This notebook follows a nanobody being changed a few residues at a time against a putative glyoxalase superfamily protein, PhnB. The sequence used may be a single domain of it.

Target, PhnB: MNAIHELYPYLRVRNAARAIEFYAQAFGGVEQFRLTEPGGRIGHAEVKIGPATVMLSDEYPEHDMLGPTGDSRPSVLLHIHCDDVDELFARAVAAGATVVRPLI

Starting nanobody: QVQLVESGGGSVQAGGSLRLSCAASGYTFSKYLVGWFRQAPGKEREGVAALIGPRGRPYYADSVKGRFTVSLDNAKNTVYLQMNSLKPEDTALYYCAAFGAFLPFIFSPKAYDYWGQGTQVTVSA

Structure prediction before any mutation:
């Protein structure tokens, strides 16, 4: 039997360095490490948010690997369950998140 | 200047073991992806094993899982490939590759900038 041991979301973003900063500010994400090309492009990074690890990289257009644009409609969401949703929502907005659906 | 030197190749009978080494100068394995590739005559270069340097997290091709182990000695700045239960199909020129940062291509030669000269492994039946 072939057991699955781990599953990670792997995000391709337009600016991985800024995304890492955003996850730290918004969600207390802790950068575990990053692999950076000589020109500064981040090819791989890992951020721990609570019990989960999120993987991410900059774009690699030479391999047709692009991040979302402003008019993208992503089919995947990162759902966060936390103790105080009002506090986390406010923290995310202060860190630069865009509100799509306000809290009730 | 980055230089990679493989060693430890040789001839062995099927079922035997070899340990390959890759020593680096001008490069720190613990900051990048590092990979082992092999190329048999008439075939394309294929990924065998790799590490995420900072984590020491290994990845293996299906054909070598359970038989090969990749490891990193930070103090010696040297990557190893322990090859056990060798088969004639493992006969190839083995390369160390360095300076990778894009994990989705960890087994693609195009993800790596620097290559050693290779060390020959020959496994007789």
């Amino acid at each position: 039997m072939n057991a699955i041991h781990e599953l990670y979301p792997y995000l391709r973003v337009r600016n991985a360095a800024r995304a890492i900063e955003f996850y730290a500010q918004a969600f207390g994400g802790v950068e575990q490490f990053r692999l950076t090309e000589p020109g500064g492009r981040i090819g791989h990074a890992e951020v721990k948010i609570g019990p989960a690890t999120v993987m991410l990289s900059d774009e690699y257009p030479e391999h047709d690997m692009l991040g979302p644009t402003g008019d993208s409609r992503p089919s995947v969401l990162l759902h966060i369950h936390c103790d105080d949703v009002d506090e986390l929502f406010a923290r995310a907005v202060a860190a630069g998140a865009t509100v799509v659906r306000p809290l009730i | 200047q980055v230089q990679l030197v493989e060693s430890g190749g040789g001839s062995v009978q099927a079922g035997g073991s070899l340990r390959l080494s890759c020593a680096a100068s001008g490069y720190t394995f613990s900051k990048y992806l590092v990979g082992w590739f092999r190329q048999a005559p008439g075939k394309e270069r294929e990924g065998v094993a790799a590490l995420i340097g900072p984590r020491g997290r290994p990845y293996y091709a299906d054909s070598v899982k359970g038989r090969f182990t990749v490891s990193l000695d930070n103090a010696k700045n040297t990557v190893y490939l322990q090859m056990n239960s060798l088969k004639p199909e493992d006969t190839a020129l083995y390369y160390c590759a360095a300076f990778g940062a894009f994990l989705p291509f960890i087994f693609s030669p195009k993800a790596y900038d620097y290559w050693g000269q290779g060390t020959q492994v020959t496994v007789s039946a």

The nanobody meets its target mainly through three loops, CDR1, CDR2 and CDR3. In the starting design CDR1 includes K31, Y32 and L33, and CDR2 includes P54, R55 and R57. The long CDR3 holds a strongly apolar run from F99 to F107. How this design sits on the target is unclear: modelling gives no placement that can be trusted, so none of its residues can be assigned a contact. Every structure here is a model, and whether a substitution helps or harms binding is likewise a computed prediction that no experiment has confirmed. Each variant is compared with the parent sequence, meaning the best design so far.

The first variant is R57N. R57 is a long, positively charged CDR2 residue, and its contacts in the starting design are unknown. The variant is predicted to bind worse, so R57 stays. N57 has no dependable placement either, so the contacts cannot explain the result. Asparagine is shorter and uncharged, and losing the positive charge may be what costs binding.

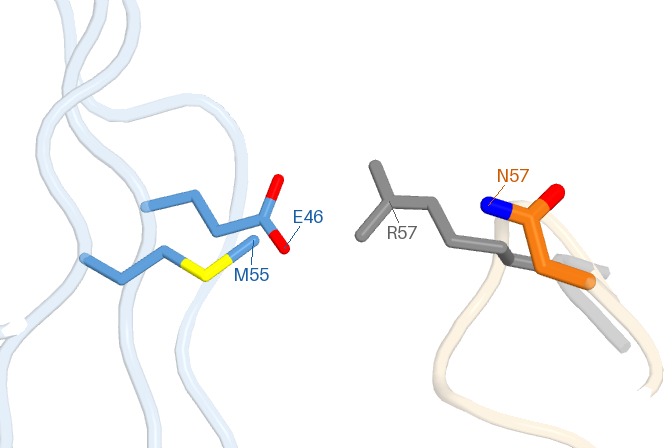
R57N in the binder, with the old side chain in gray, the new one in orange, and target residues E46 and M55 in blue. The close-ups each come from a single predicted structure, whose polar contacts are dashed; a bond that most other predictions lack is treated as absent in the text.

The next variant changes all three loops of the starting design: K31A in CDR1, R57Y in CDR2 and F102Q in CDR3. None of the three original residues has a known contact. Together the substitutions are predicted to impair binding, and none is kept. The new residues cannot be placed reliably, and the effects cannot be separated. Two positive charges disappear at once, which may contribute, but that is only a guess.

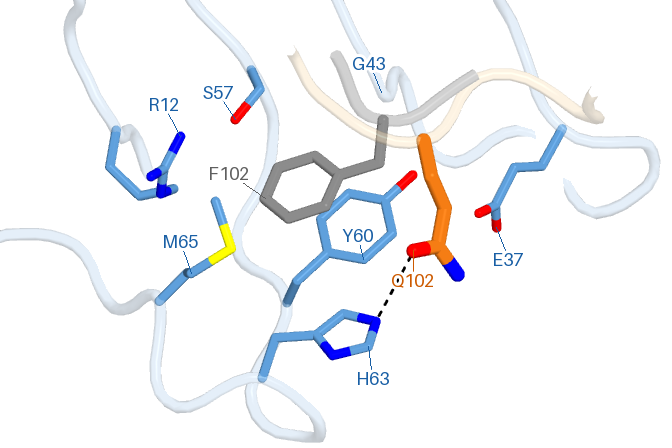
F102Q in the binder, shown with target residues including Y60, H63 and M65.

F102N + F105L works within CDR3, replacing two large aromatic residues whose contacts are still unknown. Predicted affinity is about unchanged, and the parent sequence remains the starting design. Contacts do become readable: N102 sits against the target's Y60, and L105 lies against the target's H63 and M65. These contacts alone do not explain why there is no net gain. Losing two aromatic rings may offset whatever the new contacts bring.

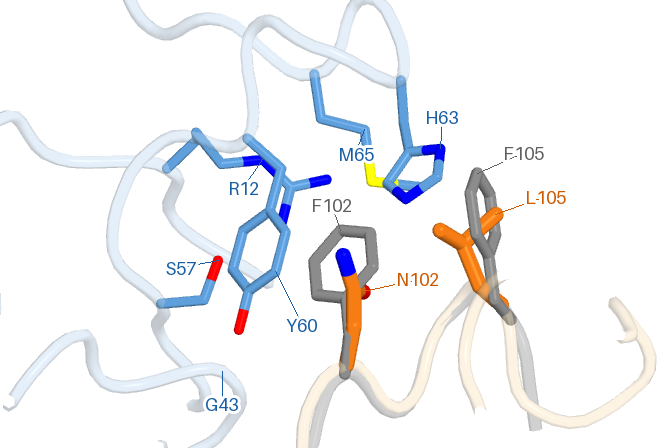
F102N and F105L in the binder, shown with target residues including Y60, H63 and M65.

F99W + F102N + P104F also starts from the original sequence. It enlarges one aromatic residue, swaps another for a small polar one, and puts an aromatic ring where a proline was. The old residues again have no reliable contacts. This variant is predicted to bind better, and all three substitutions are carried forward. The W99 side chain hydrogen-bonds to the backbone of the target's T36 and lies against the target's P38. N102 rests on the target's Y60, while F104 reaches the target's Y10 and M65. The extra aromatic surface at 99 and 104 probably helps, though the trial does not show how much each substitution contributes.

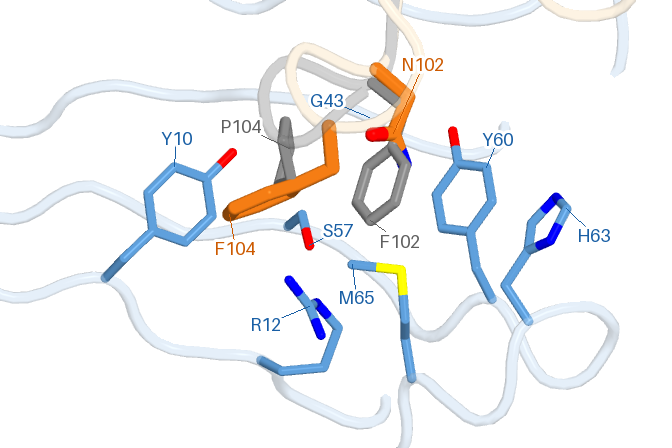
F102N and P104F in the binder, shown with target residues including Y10, Y60, H63 and M65.

W99N + N102F now tests two of those positions. W99 holds the contacts with the target's T36 and P38, and N102 the one with the target's Y60. The pair is predicted to destabilize the complex, so W99 and N102 stay. Neither new residue has a dependable placement. Asparagine cannot replace tryptophan's broad aromatic surface, a likely part of the loss, but the share due to N102F is unknown.

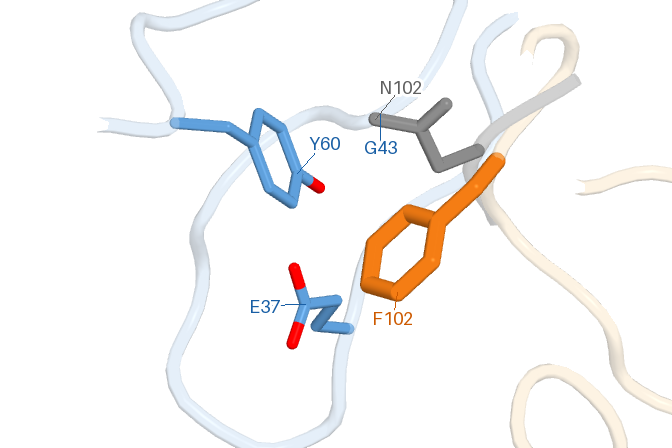
N102F in the binder, shown with target residues E37, G43 and Y60.

Y32N moves to CDR1. In the parent sequence, Y32 makes only glancing contact with the target's L35. Predicted affinity increases, and N32 joins the parent sequence. N32 lies against the target's L35, and its side chain hydrogen-bonds to the backbone of the target's T36. Nearby, the binder's L33 and I52 also settle against the target's L35, and the binder's R55 hydrogen-bonds to the target's Q32. A smaller polar side chain probably lets CDR1 sit closer while still offering a hydrogen bond.

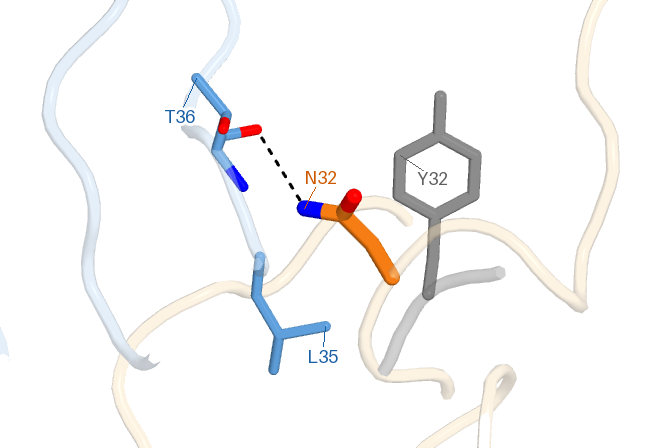
Y32N in the binder, shown with target residues L35 and T36.

F105P replaces a CDR3 phenylalanine that rests on the target's H63 and M65. The variant is predicted to bind far worse, and F105 is retained. P105 has no reliable contacts. Proline is smaller than phenylalanine and stiffens the backbone, so the loop may lose both apolar surface and the shape it needs.

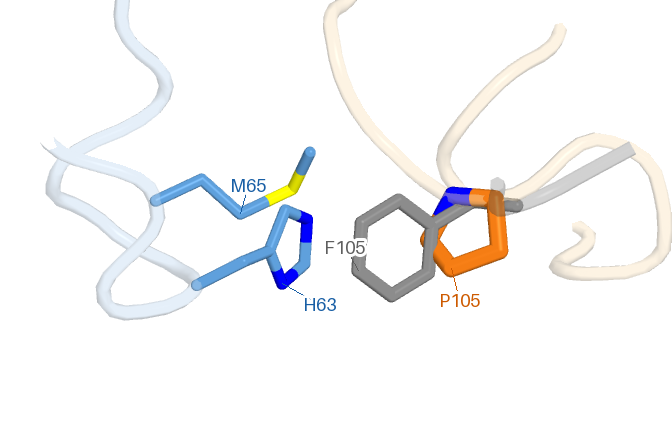
F105P in the binder, with the variant laid onto the earlier design's pose beside target residues H63 and M65.

A101P + F105L changes two CDR3 residues. A101 lies against the target's L35, T36 and E37, and its backbone hydrogen-bonds to the backbone of the target's H44. F105 contacts the target's H63 and M65. Together the substitutions are predicted to impair binding, and neither is adopted. L105 keeps both of its predecessor's contacts, but P101 retains only a faint one with the target's L35. The binder's N32 loses its hydrogen bond to T36, and its L33 and P54 come away from L35. New contacts form elsewhere, including a salt bridge from the binder's R57 to the target's E6, but they do not make up the difference. Proline's rigid ring may disturb the backbone at 101.

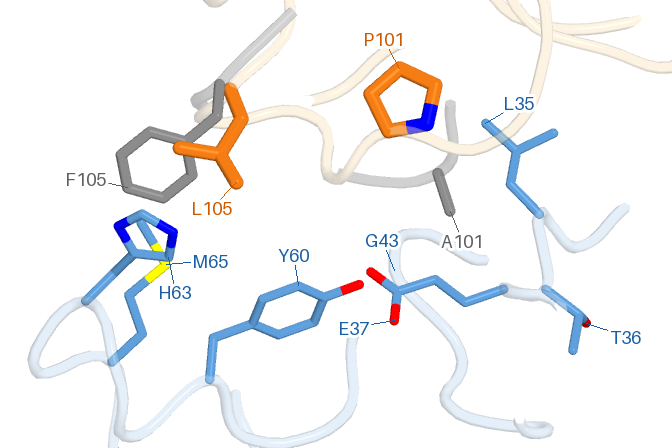
A101P and F105L in the binder, shown with target residues including L35, T36, H63 and M65.

R55Q + L103D + F104Y spans CDR2 and CDR3. R55 hydrogen-bonds to the target's Q32 and lies on its F33, L103 rests on the target's H44, and F104 touches the target's Y10 and M65. Predicted affinity decreases sharply, so all three original residues stay. No contact of the new residues can be trusted. Putting a charged aspartate in place of apolar leucine is a plausible cause, but this variant cannot separate it from the other two substitutions.

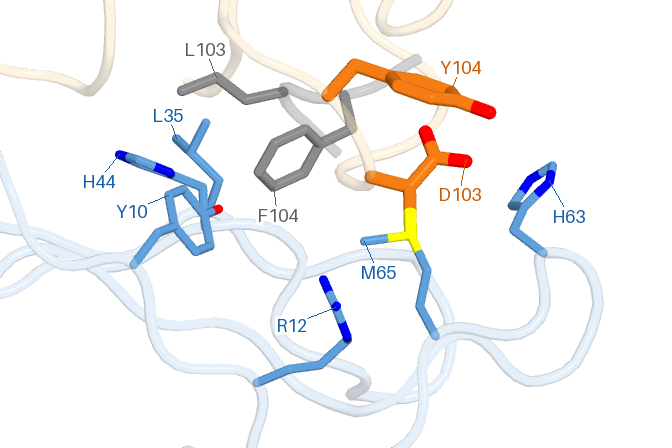
L103D and F104Y in the binder, shown with target residues including Y10, L35, H44 and M65.

L103S changes position 103 alone, where leucine rests on the target's H44. The substitution is predicted to destabilize the complex severely, and L103 remains. S103 has no dependable contact. Serine is smaller and more polar, so the loss probably reflects missing apolar bulk. It also shows that a change at 103 can do great harm without adding a charge.

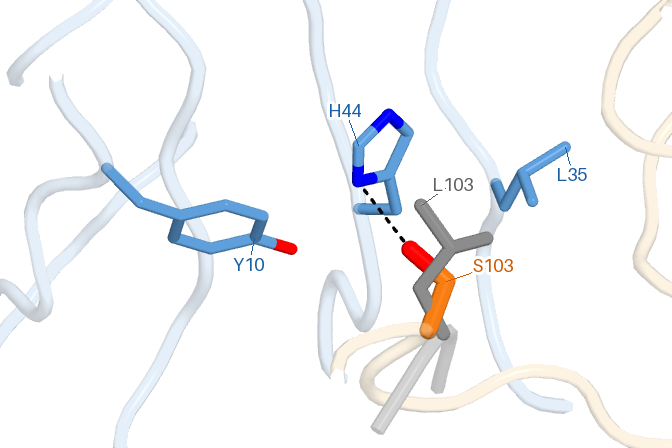
L103S in the binder, shown with target residues Y10, L35 and H44.

A101G removes only a methyl group from a residue that touches the target's L35, T36 and E37 and pairs, backbone to backbone, with H44. The variant is predicted to bind far worse, and A101 stays. G101 has no reliable placement. Glycine has no side chain to fill the space and makes the backbone more flexible, and either could weaken this part of CDR3.

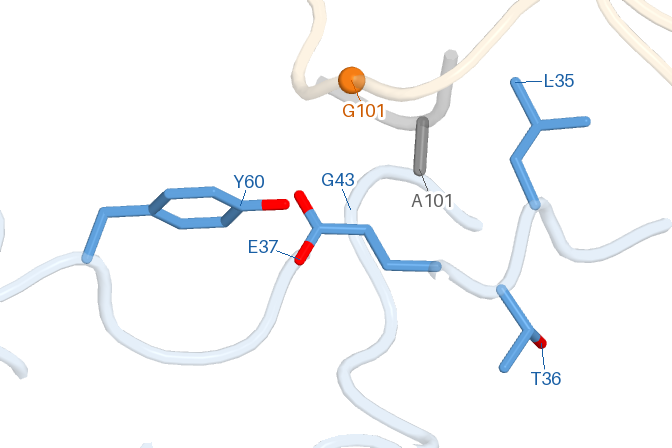
A101G in the binder, shown with target residues including L35, T36 and E37.

A101P tests proline at the same position by itself, against the same contacts with L35, T36, E37 and H44. A large drop in predicted affinity follows, and A101 is kept again. P101 makes no contact that can be trusted. Glycine loosens the backbone and proline restrains it, so position 101 appears to need a small side chain on an ordinary backbone.

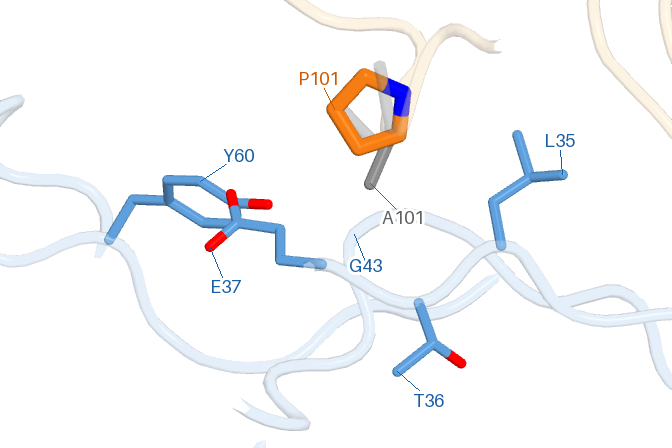
A101P in the binder, shown with target residues including L35, T36 and E37.

P54M + L103A pairs a CDR2 substitution with one in CDR3. P54 rests on the target's F33 and L35, and L103 on the target's H44. The pair is predicted to impair binding badly, and both original residues remain. Neither M54 nor A103 has a reliable contact. Alanine is apolar but much smaller than leucine, so lost bulk at 103 could account for much of the damage. The effect of P54M stays unknown.

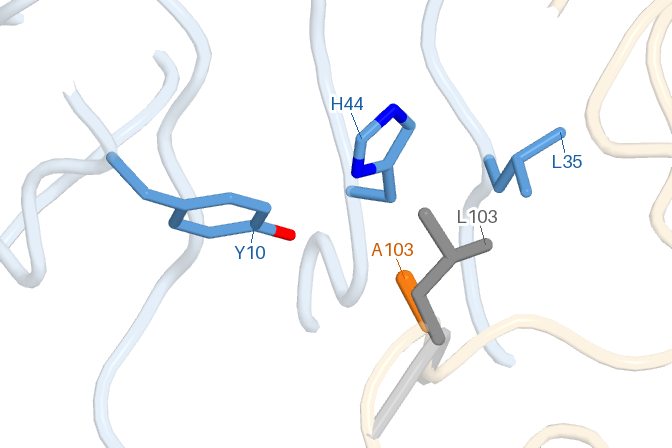
L103A in the binder, shown with target residues Y10, L35 and H44.

F105L now stands alone. F105 lies against the target's H63 and M65. This variant is predicted to bind better, and L105 enters the parent sequence. L105 keeps both contacts and adds one with the target's Y60, although the neighboring F104 lets go of M65. Leucine is still apolar but more compact than phenylalanine, which may suit this patch. Since A101P alone is harmful, the loss seen when these two substitutions were combined most likely comes from the proline.

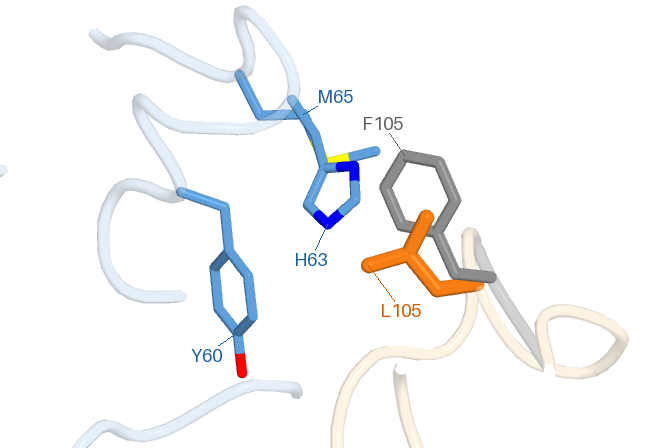
F105L in the binder, shown with target residues Y60, H63 and M65.

A111G + D113A reaches the far end of CDR3. A111 has no steady contact with the target, while D113 lies against the target's P38. Together the substitutions are predicted to stabilize the complex, and both are carried forward. G111 still has no steady contact, and A113 stays against P38. Elsewhere, the binder's W99 adds a contact with the target's E37, and its K110 gains one with the target's H63. Removing aspartate's negative charge beside an apolar proline may help, but the two substitutions are not tested separately.

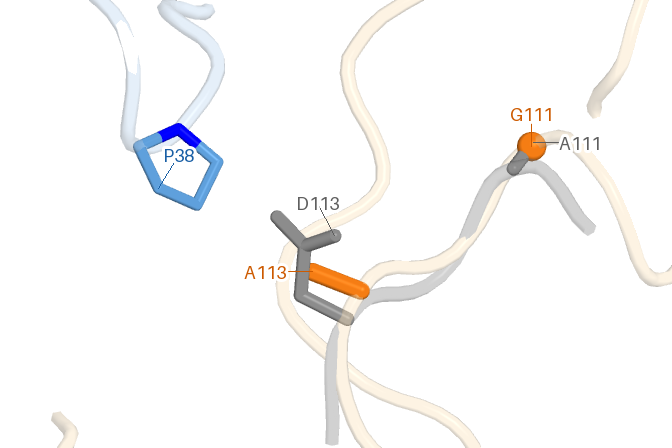
A111G and D113A in the binder, shown with target residue P38.

R55Q returns to CDR2, this time alone. In the current parent sequence, R55 rests on the target's F33. Predicted affinity stays about level, so the parent sequence keeps R55. Q55 lies against F33 just as arginine does, which fits the lack of change. The positive charge at 55 seems to matter little here, which makes R55Q an unlikely cause of the earlier collapse alongside L103D and F104Y.

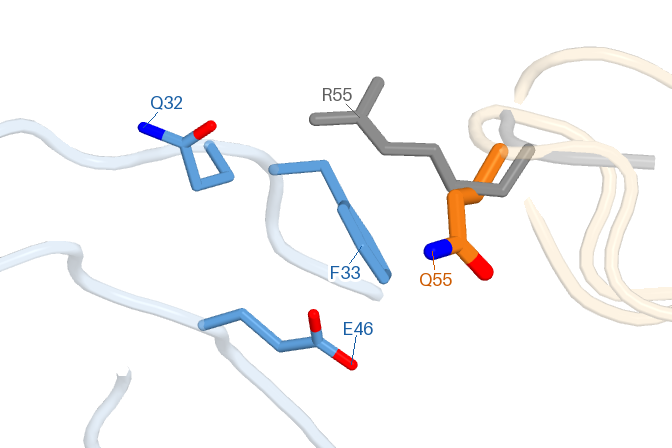
R55Q in the binder, shown with target residues Q32, F33 and E46.

The best design overall is therefore the parent sequence that entered this last comparison. It carries Y32N, F99W, F102N, P104F, F105L, A111G and D113A, and is predicted to bind far better than the starting nanobody. Unlike the start, it has a clearly resolved modelled interface.

Final design: QVQLVESGGGSVQAGGSLRLSCAASGYTFSKNLVGWFRQAPGKEREGVAALIGPRGRPYYADSVKGRFTVSLDNAKNTVYLQMNSLKPEDTALYYCAAWGANLFLIFSPKGYAYWGQGTQVTVSA

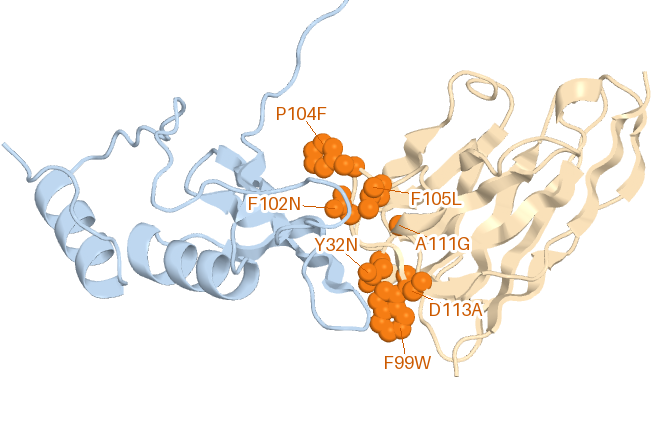
The whole final complex, with the target in pale blue, the binder in pale orange, and side chains that differ from the start as orange spheres.

For this target, the predictions favor a mostly apolar CDR3 with a few well-placed polar groups. Position 103 gives the firmest lesson: leucine rests on the target's H44, and serine alone is predicted to be very damaging. Alanine and aspartate also fail, though only in combinations. Position 101 favors alanine, whose backbone pairs with H44, while glycine and proline each fail alone. At 105, compact, apolar leucine is favored over phenylalanine against the target's Y60, H63 and M65, and proline is best avoided.

Tryptophan at 99 contacts the target's T36, E37 and P38, and phenylalanine at 104 meets the target's Y10. Large aromatic residues look favorable at both, but these substitutions were only tested in combinations. The same doubt applies to asparagine at 102, beside the target's Y60, and to the small residues at 111 and 113.

In CDR1, asparagine at 32 is favored over tyrosine, combining contact with the target's L35 and a hydrogen bond to the backbone of T36. The binder's L33 adds apolar contact with L35. In CDR2, I52 and P54 lie against the target's F33, and P54 also touches L35. Position 55 tolerates arginine or glutamine. R57 is worth keeping: it forms a salt bridge with the target's E46 in the final model, and asparagine there is predicted to weaken the starting design. Above all, the predictions advise against shrinking L103 or disturbing the backbone at 101.